A minibinder for an EthD domain-containing protein

The starting design was a 93-residue helical minibinder that laid its fourth and fifth helices against an EthD domain-containing protein from Burkholderiales. All structures and changes in binding described here were computed, and none was measured.

Target sequence: MDISIDRRRLLLASIALGAANGGTPAQAAAPGQSSPIHPDLAVKLIIVGRRRPGTTLAEHRHHIRKVHGELVLQNIAADPANAPRRYVQNAVFDGSFRASVPGTDPFALNRDFVTQIWVPDLQTLGRARQSPFYLQKVKHDEDNFVDQANVVFMPVRERVVAGTPVPGNQRVKLFGFVQRAANAAPEDFRRAWGSTAWTTGGSGPLRHVQNDTLPTPMGPAPLDGIDECWFGDEASAYEFLGRWNAWVNDTLVRPGLAAAGSHFALLAREDVVHAGPQ

Starting binder sequence: DRSFLSDEEIDELAEAYAKATAETGDRGLSAEEFRRELKEVRDGDSRRALRELRRALASMSRESFSAMLEYLIKRGNEELILALFMLQMNDRS

Predicted starting complex, target first:
Amino acid sequence: MDISIDRRRLLLASIALGAANGGTPAQAAAPGQSSPIHPDLAVKLIIVGRRRPGTTLAEHRHHIRKVHGELVLQNIAADPANAPRRYVQNAVFDGSFRASVPGTDPFALNRDFVTQIWVPDLQTLGRARQSPFYLQKVKHDEDNFVDQANVVFMPVRERVVAGTPVPGNQRVKLFGFVQRAANAAPEDFRRAWGSTAWTTGGSGPLRHVQNDTLPTPMGPAPLDGIDECWFGDEASAYEFLGRWNAWVNDTLVRPGLAAAGSHFALLAREDVVHAGPQ
Amino acid sequence: DRSFLSDEEIDELAEAYAKATAETGDRGLSAEEFRRELKEVRDGDSRRALRELRRALASMSRESFSAMLEYLIKRGNEELILALFMLQMNDRS
């Protein structure tokens, strides 16, 4: 057996996997310059939840998109001032969760969805959640598909690390969740969390966004950072997940900046229900 | 990096609650109790205090809660709006 032939086949398989990602890996944003955030999209709410107990995944997938999603679109049409400016559903198909005791940590359980809502500011978020259409139709429908005891809401500010908006539907996404260690200085955590040069090139994501949770004046946030990465296929996402776990362990957990055992990741398919302004 | 509201912010949030609940007469915390529980989040048994605050907010009528929110919005206090939002959304304790 010619060993050089086997090495060549391994190289070609690696190139093919890179090409199968369906695009060029994201490039880092220009140094010292970030794109202005659209004023309608300055605040983001990330909702991480489980399907209502007693429902199948197929029932949940249908309801969240075809029933609940349509109610949100009707809310946008009827009362745009008090509705999401952008609305994205992410259907979780795989992932991890914390090794915590169920009932004490909502992330000790699997997740079925990640929903993202953008609004101009916290005032708009507050008004939207008190608007008549939301309360009578949208919020009321949540009981039909959400495990309300275990849903988590996180106001965040998104920050584009690399890449541009990914065209198409049903893109594979990784959501990586990290919690700062209680005794770590926020500045030290933020510096290490923002050290994202490792994600460029090769089988890296098509786009990389970091979501920084807003400082809560009511105690520690349930999570401190959420990585959001786009891929052309599942294989690329799973390969990147391994690299992401290694990076979190080496850069955040080992130095004592992230809480040990607190990080986890979800793989999902994106459904842009309402794109809103560019 | 601050982790909780100032005394002035606590008083302002409690005043917003007091004005909003004066019209209902419903069960829940008094304005004085609400203010005390806010201080307990910072200074005492945070988990218990958060549970009591969340229960008090959940017992408000829609109209009273909206009035509380609009009072805070009119004053332009984003920290208090975020505090109210976090109390409302993540009521799990």

Binder helix 4 ran along the target helix spanning L122 to Q130. Helix 5 sat between that helix and a hydrophobic strand surface formed by target L45, F153 and P155. It also met the target loop around P217 and M218, as did the binder's N-terminal loop. This design was the first reference, the best so far against which each mutant was compared.

The first mutant changed F to L at position 4 and Q to P at position 88. F4 had rested on target M218, while Q88 had grazed target R129 and Q130. It ranked far worse, and no reliable pose emerged. Proline may have disrupted helix 5, but its effect could not be separated from the loss of the ring.

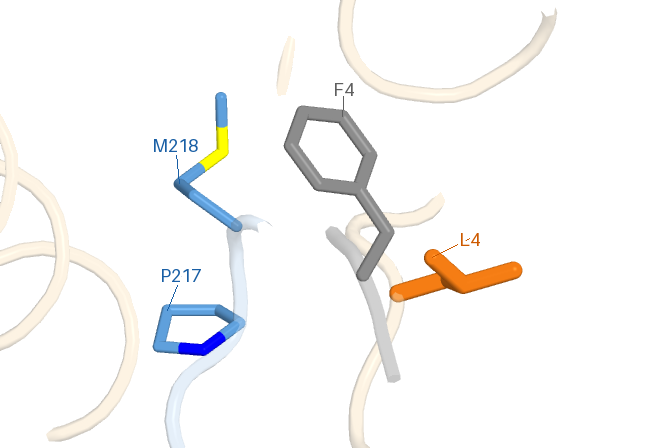
F to L at position 4 beside target P217 and M218, with the old side chain gray, the new one orange and target residues blue. These views use one predicted model apiece and draw its polar contacts as dashes; the text counts only contacts that most of the models share.

Next came F to G at position 4, E to D at position 70 and Y to I at position 71. F4 lay on target M218, and in helix 4, E70 formed a salt bridge with target R127 while Y71 had no lasting contact. Predicted binding was far weaker, with no trustworthy placement. Removing a ring and shortening the acid could each have cost an interaction.

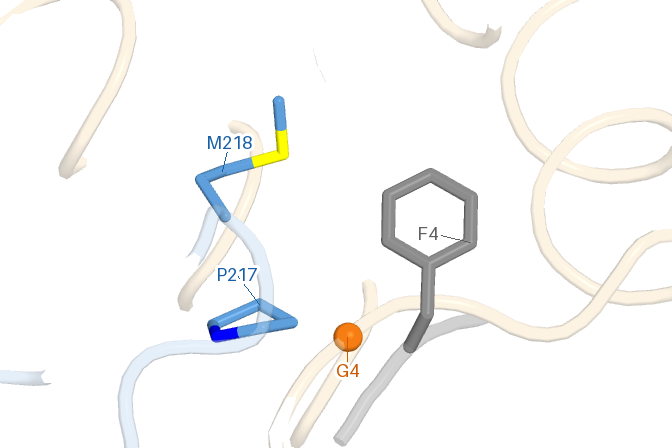
F to G at position 4, with target P217 and M218.

Another mutant paired L to S at position 69 with M to F at position 89. L69 had covered target G126, and M89 had reached from helix 5 to target L45, R129 and F153. It came out far behind in the prediction and could not be placed with confidence. Serine may have offered too little nonpolar surface, or a rigid ring may not have fitted where flexible methionine did.

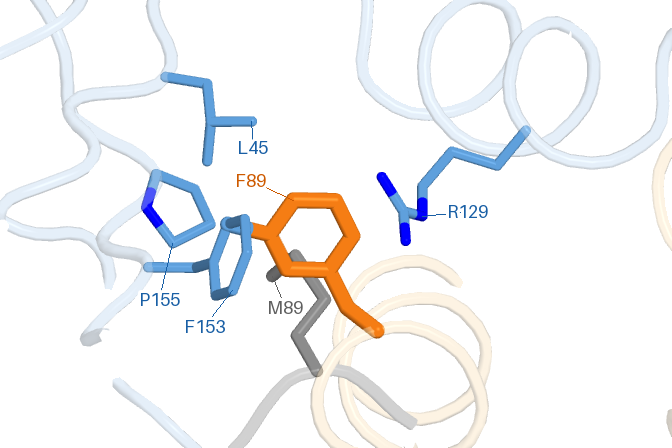
M to F at position 89, among target L45, R129, F153 and P155.

In the N-terminal loop, D to G at position 1 came with L to A at position 5. D1 had only brushed target P186 and R190, and L5 had leaned on target P217. The mutant ranked about the same and was not kept. G1 stayed peripheral, while A5 made a backbone-to-backbone hydrogen bond with target P217, suggesting that a large side chain was dispensable there.

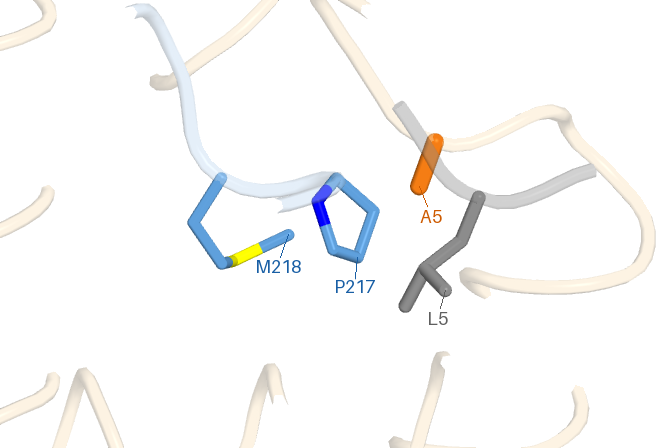
L to A at position 5, beside target P217 and M218.

The next edits were L to F at position 5, E to Y at position 70 and E to D at position 78. L5 had contacted target P217, E70 had paired with target R127, and E78 in helix 5 had skimmed target L122 and Q123. This mutant ranked far worse. Without a dependable pose, crowding at the loop and loss of the charge pair remained only possibilities.

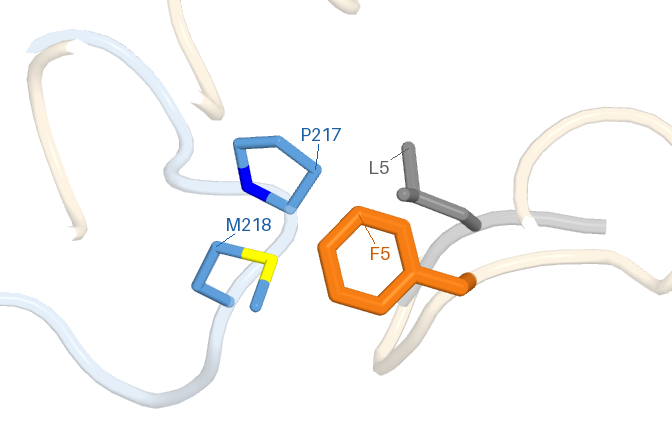
L to F at position 5, laid onto the reference pose near target P217 and M218.

R to W at position 62 was combined with N to Y at position 90. In helix 4, R62 had hydrogen-bonded to the backbone of target Q130 and touched target L135, while N90, just past helix 5, had bonded to the backbone of target F153. Predicted binding was much weaker. The pose shifted, with W62 against target N82, R127, Q130 and S131, and Y90 holding nothing steadily. Binder I73, I81 and L82 also lost contacts, so the new packing may not have repaid the losses elsewhere.

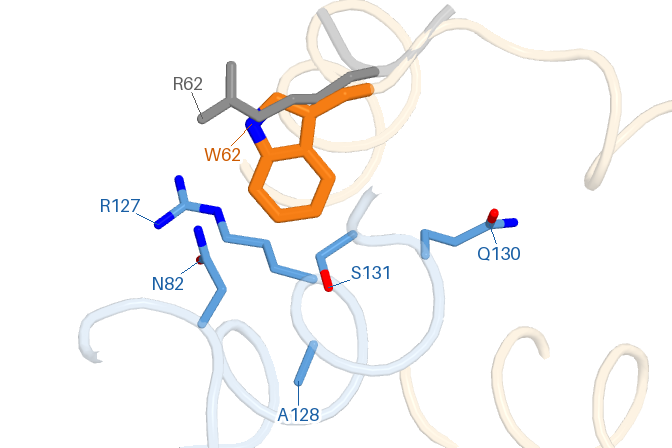
R to W at position 62, with the old binder laid onto the new pose by target N82, R127, Q130 and S131.

Then came F to M at position 4, L to A at position 38 and L to M at position 87. All three old residues had met target M218, though L38 in helix 2 did so only lightly. The mutant came out behind in the prediction. M87 and A38 behaved much like their predecessors, but M4 merely grazed target T216, P217 and G219, and binder R92 left target P106. A looser hold on the target loop was a plausible cause.

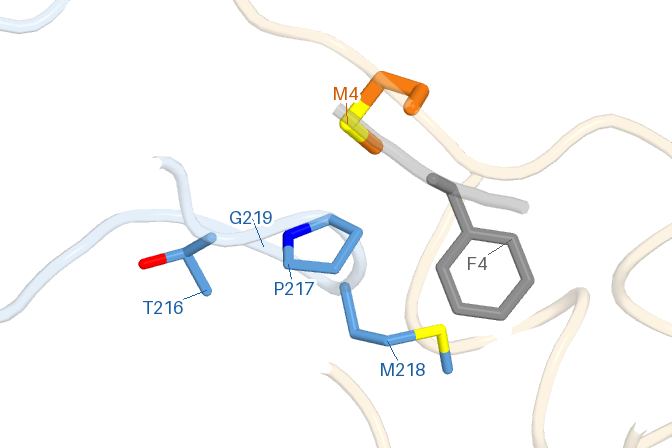
F to M at position 4, along target T216 to G219.

E to L at position 37 accompanied R to L at position 62. E37 in helix 2 had no regular partner, whereas R62 had engaged target Q130 and L135. Predicted binding was essentially unchanged, and the reference stood. In a shifted pose, L62 lay on target R127 and Q130, and the backbones of binder L57, A58 and M60 hydrogen-bonded to that glutamine. These bonds may have offset the lost contacts, which included binder E70's salt bridge.

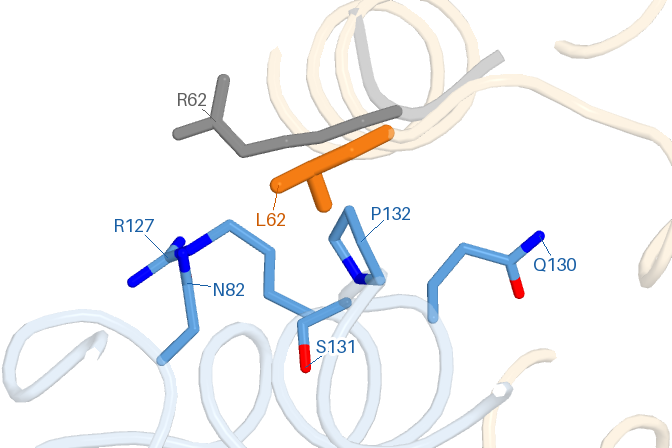
R to L at position 62, with the old binder laid onto the new pose near target R127 and Q130.

The following mutant carried D to E at position 1 and E to D at position 70. D1 had been at the fringe of target P186 and R190, and E70 had bridged to target R127. It ranked far worse and gave no credible pose. Since position 1 had tolerated glycine, suspicion fell on D70, which is shorter and less suited to a helix. The salt bridge alone was a poor explanation, having just been lost without a net penalty.

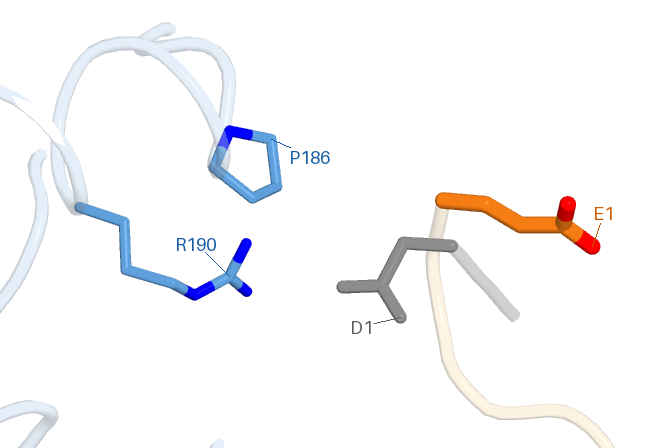
D to E at position 1, laid onto the reference pose by target P186 and R190.

L to I at position 5 was tried with L to M at position 69. These leucines had sat on target P217 and G126, respectively. The prediction put the mutant far behind. Both new residues kept those partners, but binder F4 lost target M218, M89 lost target L45, and N90 lost its bond to target F153. Small changes in shape may have spread across the interface, though the local contacts did not show how.

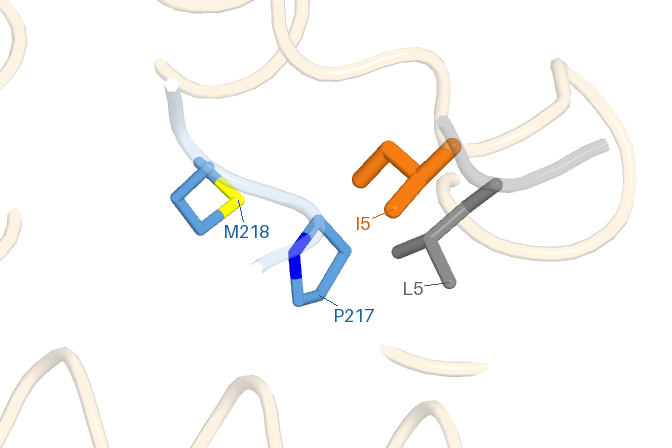
L to I at position 5, next to target P217 and M218.

Another mutant changed E to S at position 70, A to I at position 83 and R to V at position 92. E70 had paired with target R127, A83 in helix 5 had abutted target M218, and R92 in the tail had touched target P106 and bonded to the backbone of target A149. Predicted binding was far weaker, and the pose was uncertain. Lost polar interactions or extra bulk at position 83 could have been responsible.

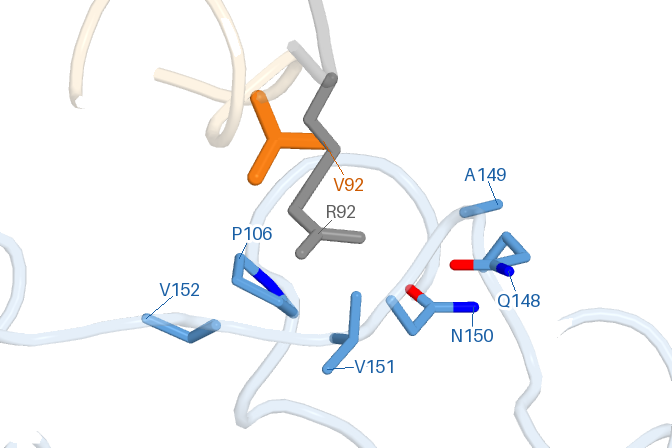
R to V at position 92, with target P106 and Q148 to V152.

Within helix 5, I to M at position 81 came with L to D at position 87. I81 had pressed on target L122 and Q123, and L87 on target M218. The mutant ranked far worse, with no convincing placement. A charge facing methionine seemed the likelier problem, although neither edit was tested alone.

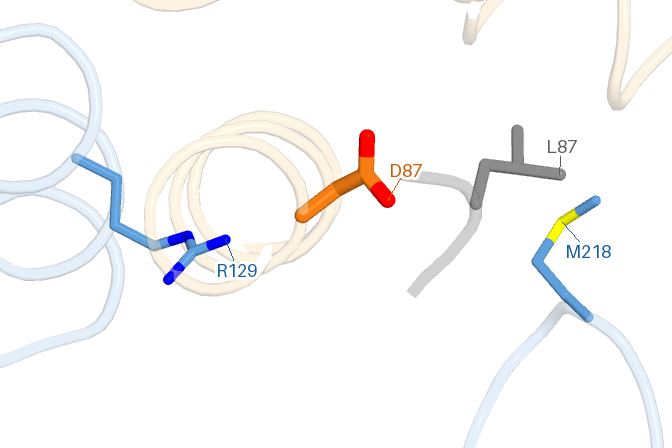
L to D at position 87, laid onto the reference pose with target R129 and M218.

F to L at position 4 returned, now with E to D at position 79 and N to I at position 90. F4 had covered target M218, E79 had brushed target P217, and N90 had bonded to the backbone of target F153. This combination came out far behind in the prediction. L4 moved to target P217, D79 remained marginal, and I90, whose side chain cannot hydrogen-bond, just reached target V151. Binder L87 also left target M218, so uncovering that methionine may have compounded the lost bond.

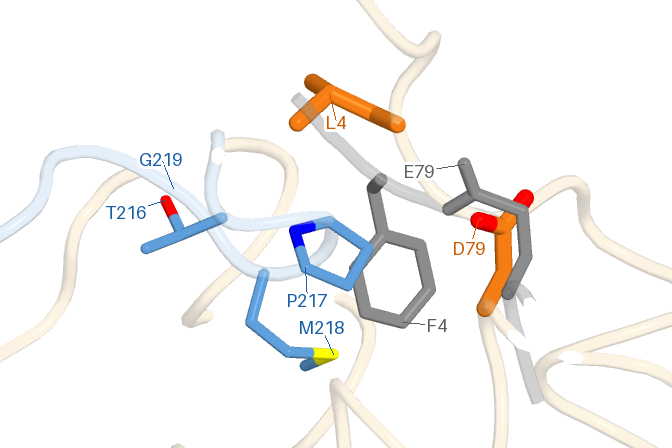
F to L at position 4 and E to D at position 79, along target T216 to G219.

R to F at position 62 was paired with F to I at position 85. R62 had met target Q130 and L135, and F85 in helix 5 had nestled among target L45, L125, R129 and P155. The mutant ranked better and became the reference, carrying both edits forward. F62 spread over target N82, R127, Q130, S131 and P132, while I85 faced target L122, L125 and G126. The backbones of binder L57 and M60 bonded to target Q130, and E70's salt bridge was lost. Together the edits probably seated the binder better along the target helix.

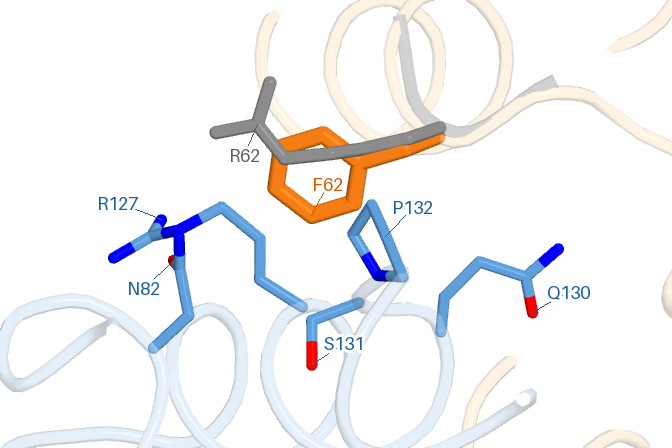
R to F at position 62, with the old binder laid onto the new pose by target N82, R127 and Q130 to P132.

On this reference came F to L at position 62 and S to D at position 93. F62 had covered the patch around target Q130, and terminal S93 had grazed target A149. Predicted binding stayed about level, and neither edit was kept. L62 touched only target R127 and Q130, and D93 had no stable contact. The ring thus seemed dispensable, which hinted, without proving it, that I85 mattered to the earlier gain.

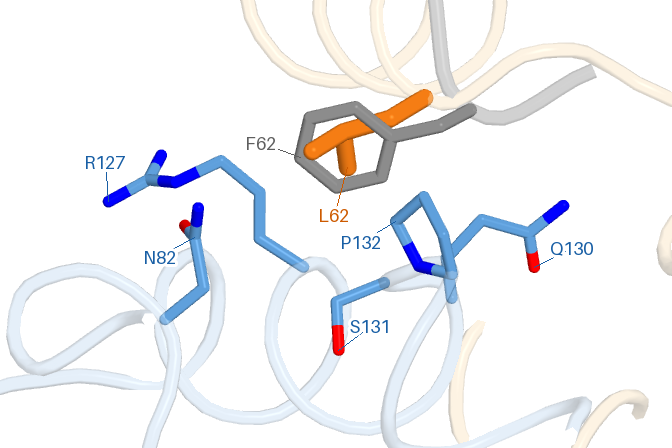
F to L at position 62, with target N82, R127 and Q130 to P132.

The next mutant combined E to Q at position 9, I to A at position 73 and M to W at position 86. E9 in helix 1 had no steady partner, I73 in helix 4 had rested on target Q123, and M86 in helix 5 on target P155. It came out ahead in the prediction, and all three edits were kept. W86 lay against target T216 and M218, A73 still met target Q123, and Q9 just reached target P217. The broad indole plausibly gave the target loop more surface to rest on, but its contribution was not isolated.

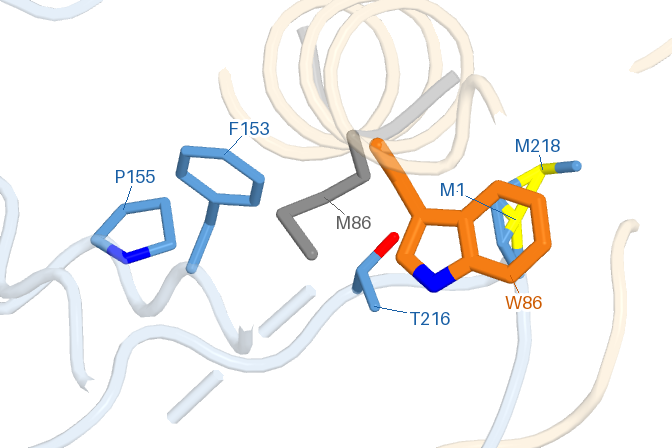
M to W at position 86, with target F153, P155, T216 and M218.

That mutant was the best design overall, with Q9, F62, A73, I85 and W86 as its differences from the start. It ranked far better than the starting design, and its interface was predicted with confidence.

Final binder sequence: DRSFLSDEQIDELAEAYAKATAETGDRGLSAEEFRRELKEVRDGDSRRALRELRRALASMSFESFSAMLEYLAKRGNEELILALIWLQMNDRS

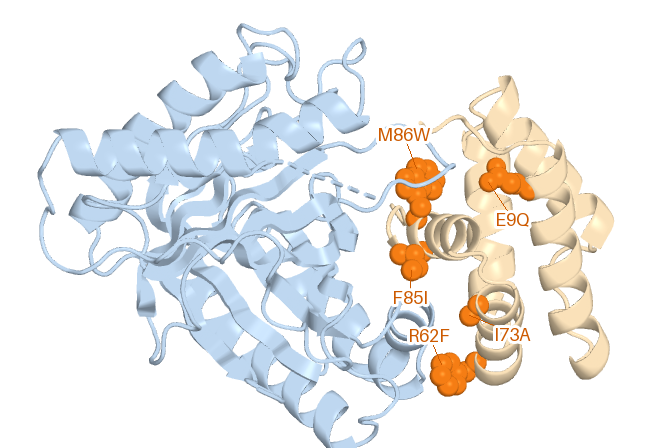
The whole final complex, with the target pale blue, the binder pale orange and side chains that differ from the start as orange spheres.

The predictions favored a binder that covered three neighboring target surfaces with mostly nonpolar side chains. At the target loop around P217 and M218, that meant aromatic F4 and W86, small A83 and hydrophobic L87, with leucine or alanine at position 5. Along the target helix, it meant phenylalanine or leucine at position 62, together with F65, L69, A73, I81 and I85. On the target strands, it meant aliphatic L82 and flexible M89. Polar contacts bordered these patches in the final model, where target Q130 bonded to binder Q88 and the L57 backbone, and binder E70, E78 and D91 paired with target R127, R157 and K139, respectively.

The predictions disfavored every mutant that replaced binder F4, E70 or N90, although the polar contacts of the latter two came and went. Other choices to avoid were proline in helix 5, a charge at position 87, extra bulk at 83, a ring at 89, serine or methionine at 69, and phenylalanine or isoleucine at 5. Because every mutant carried several edits, these preferences remained inferences from combinations.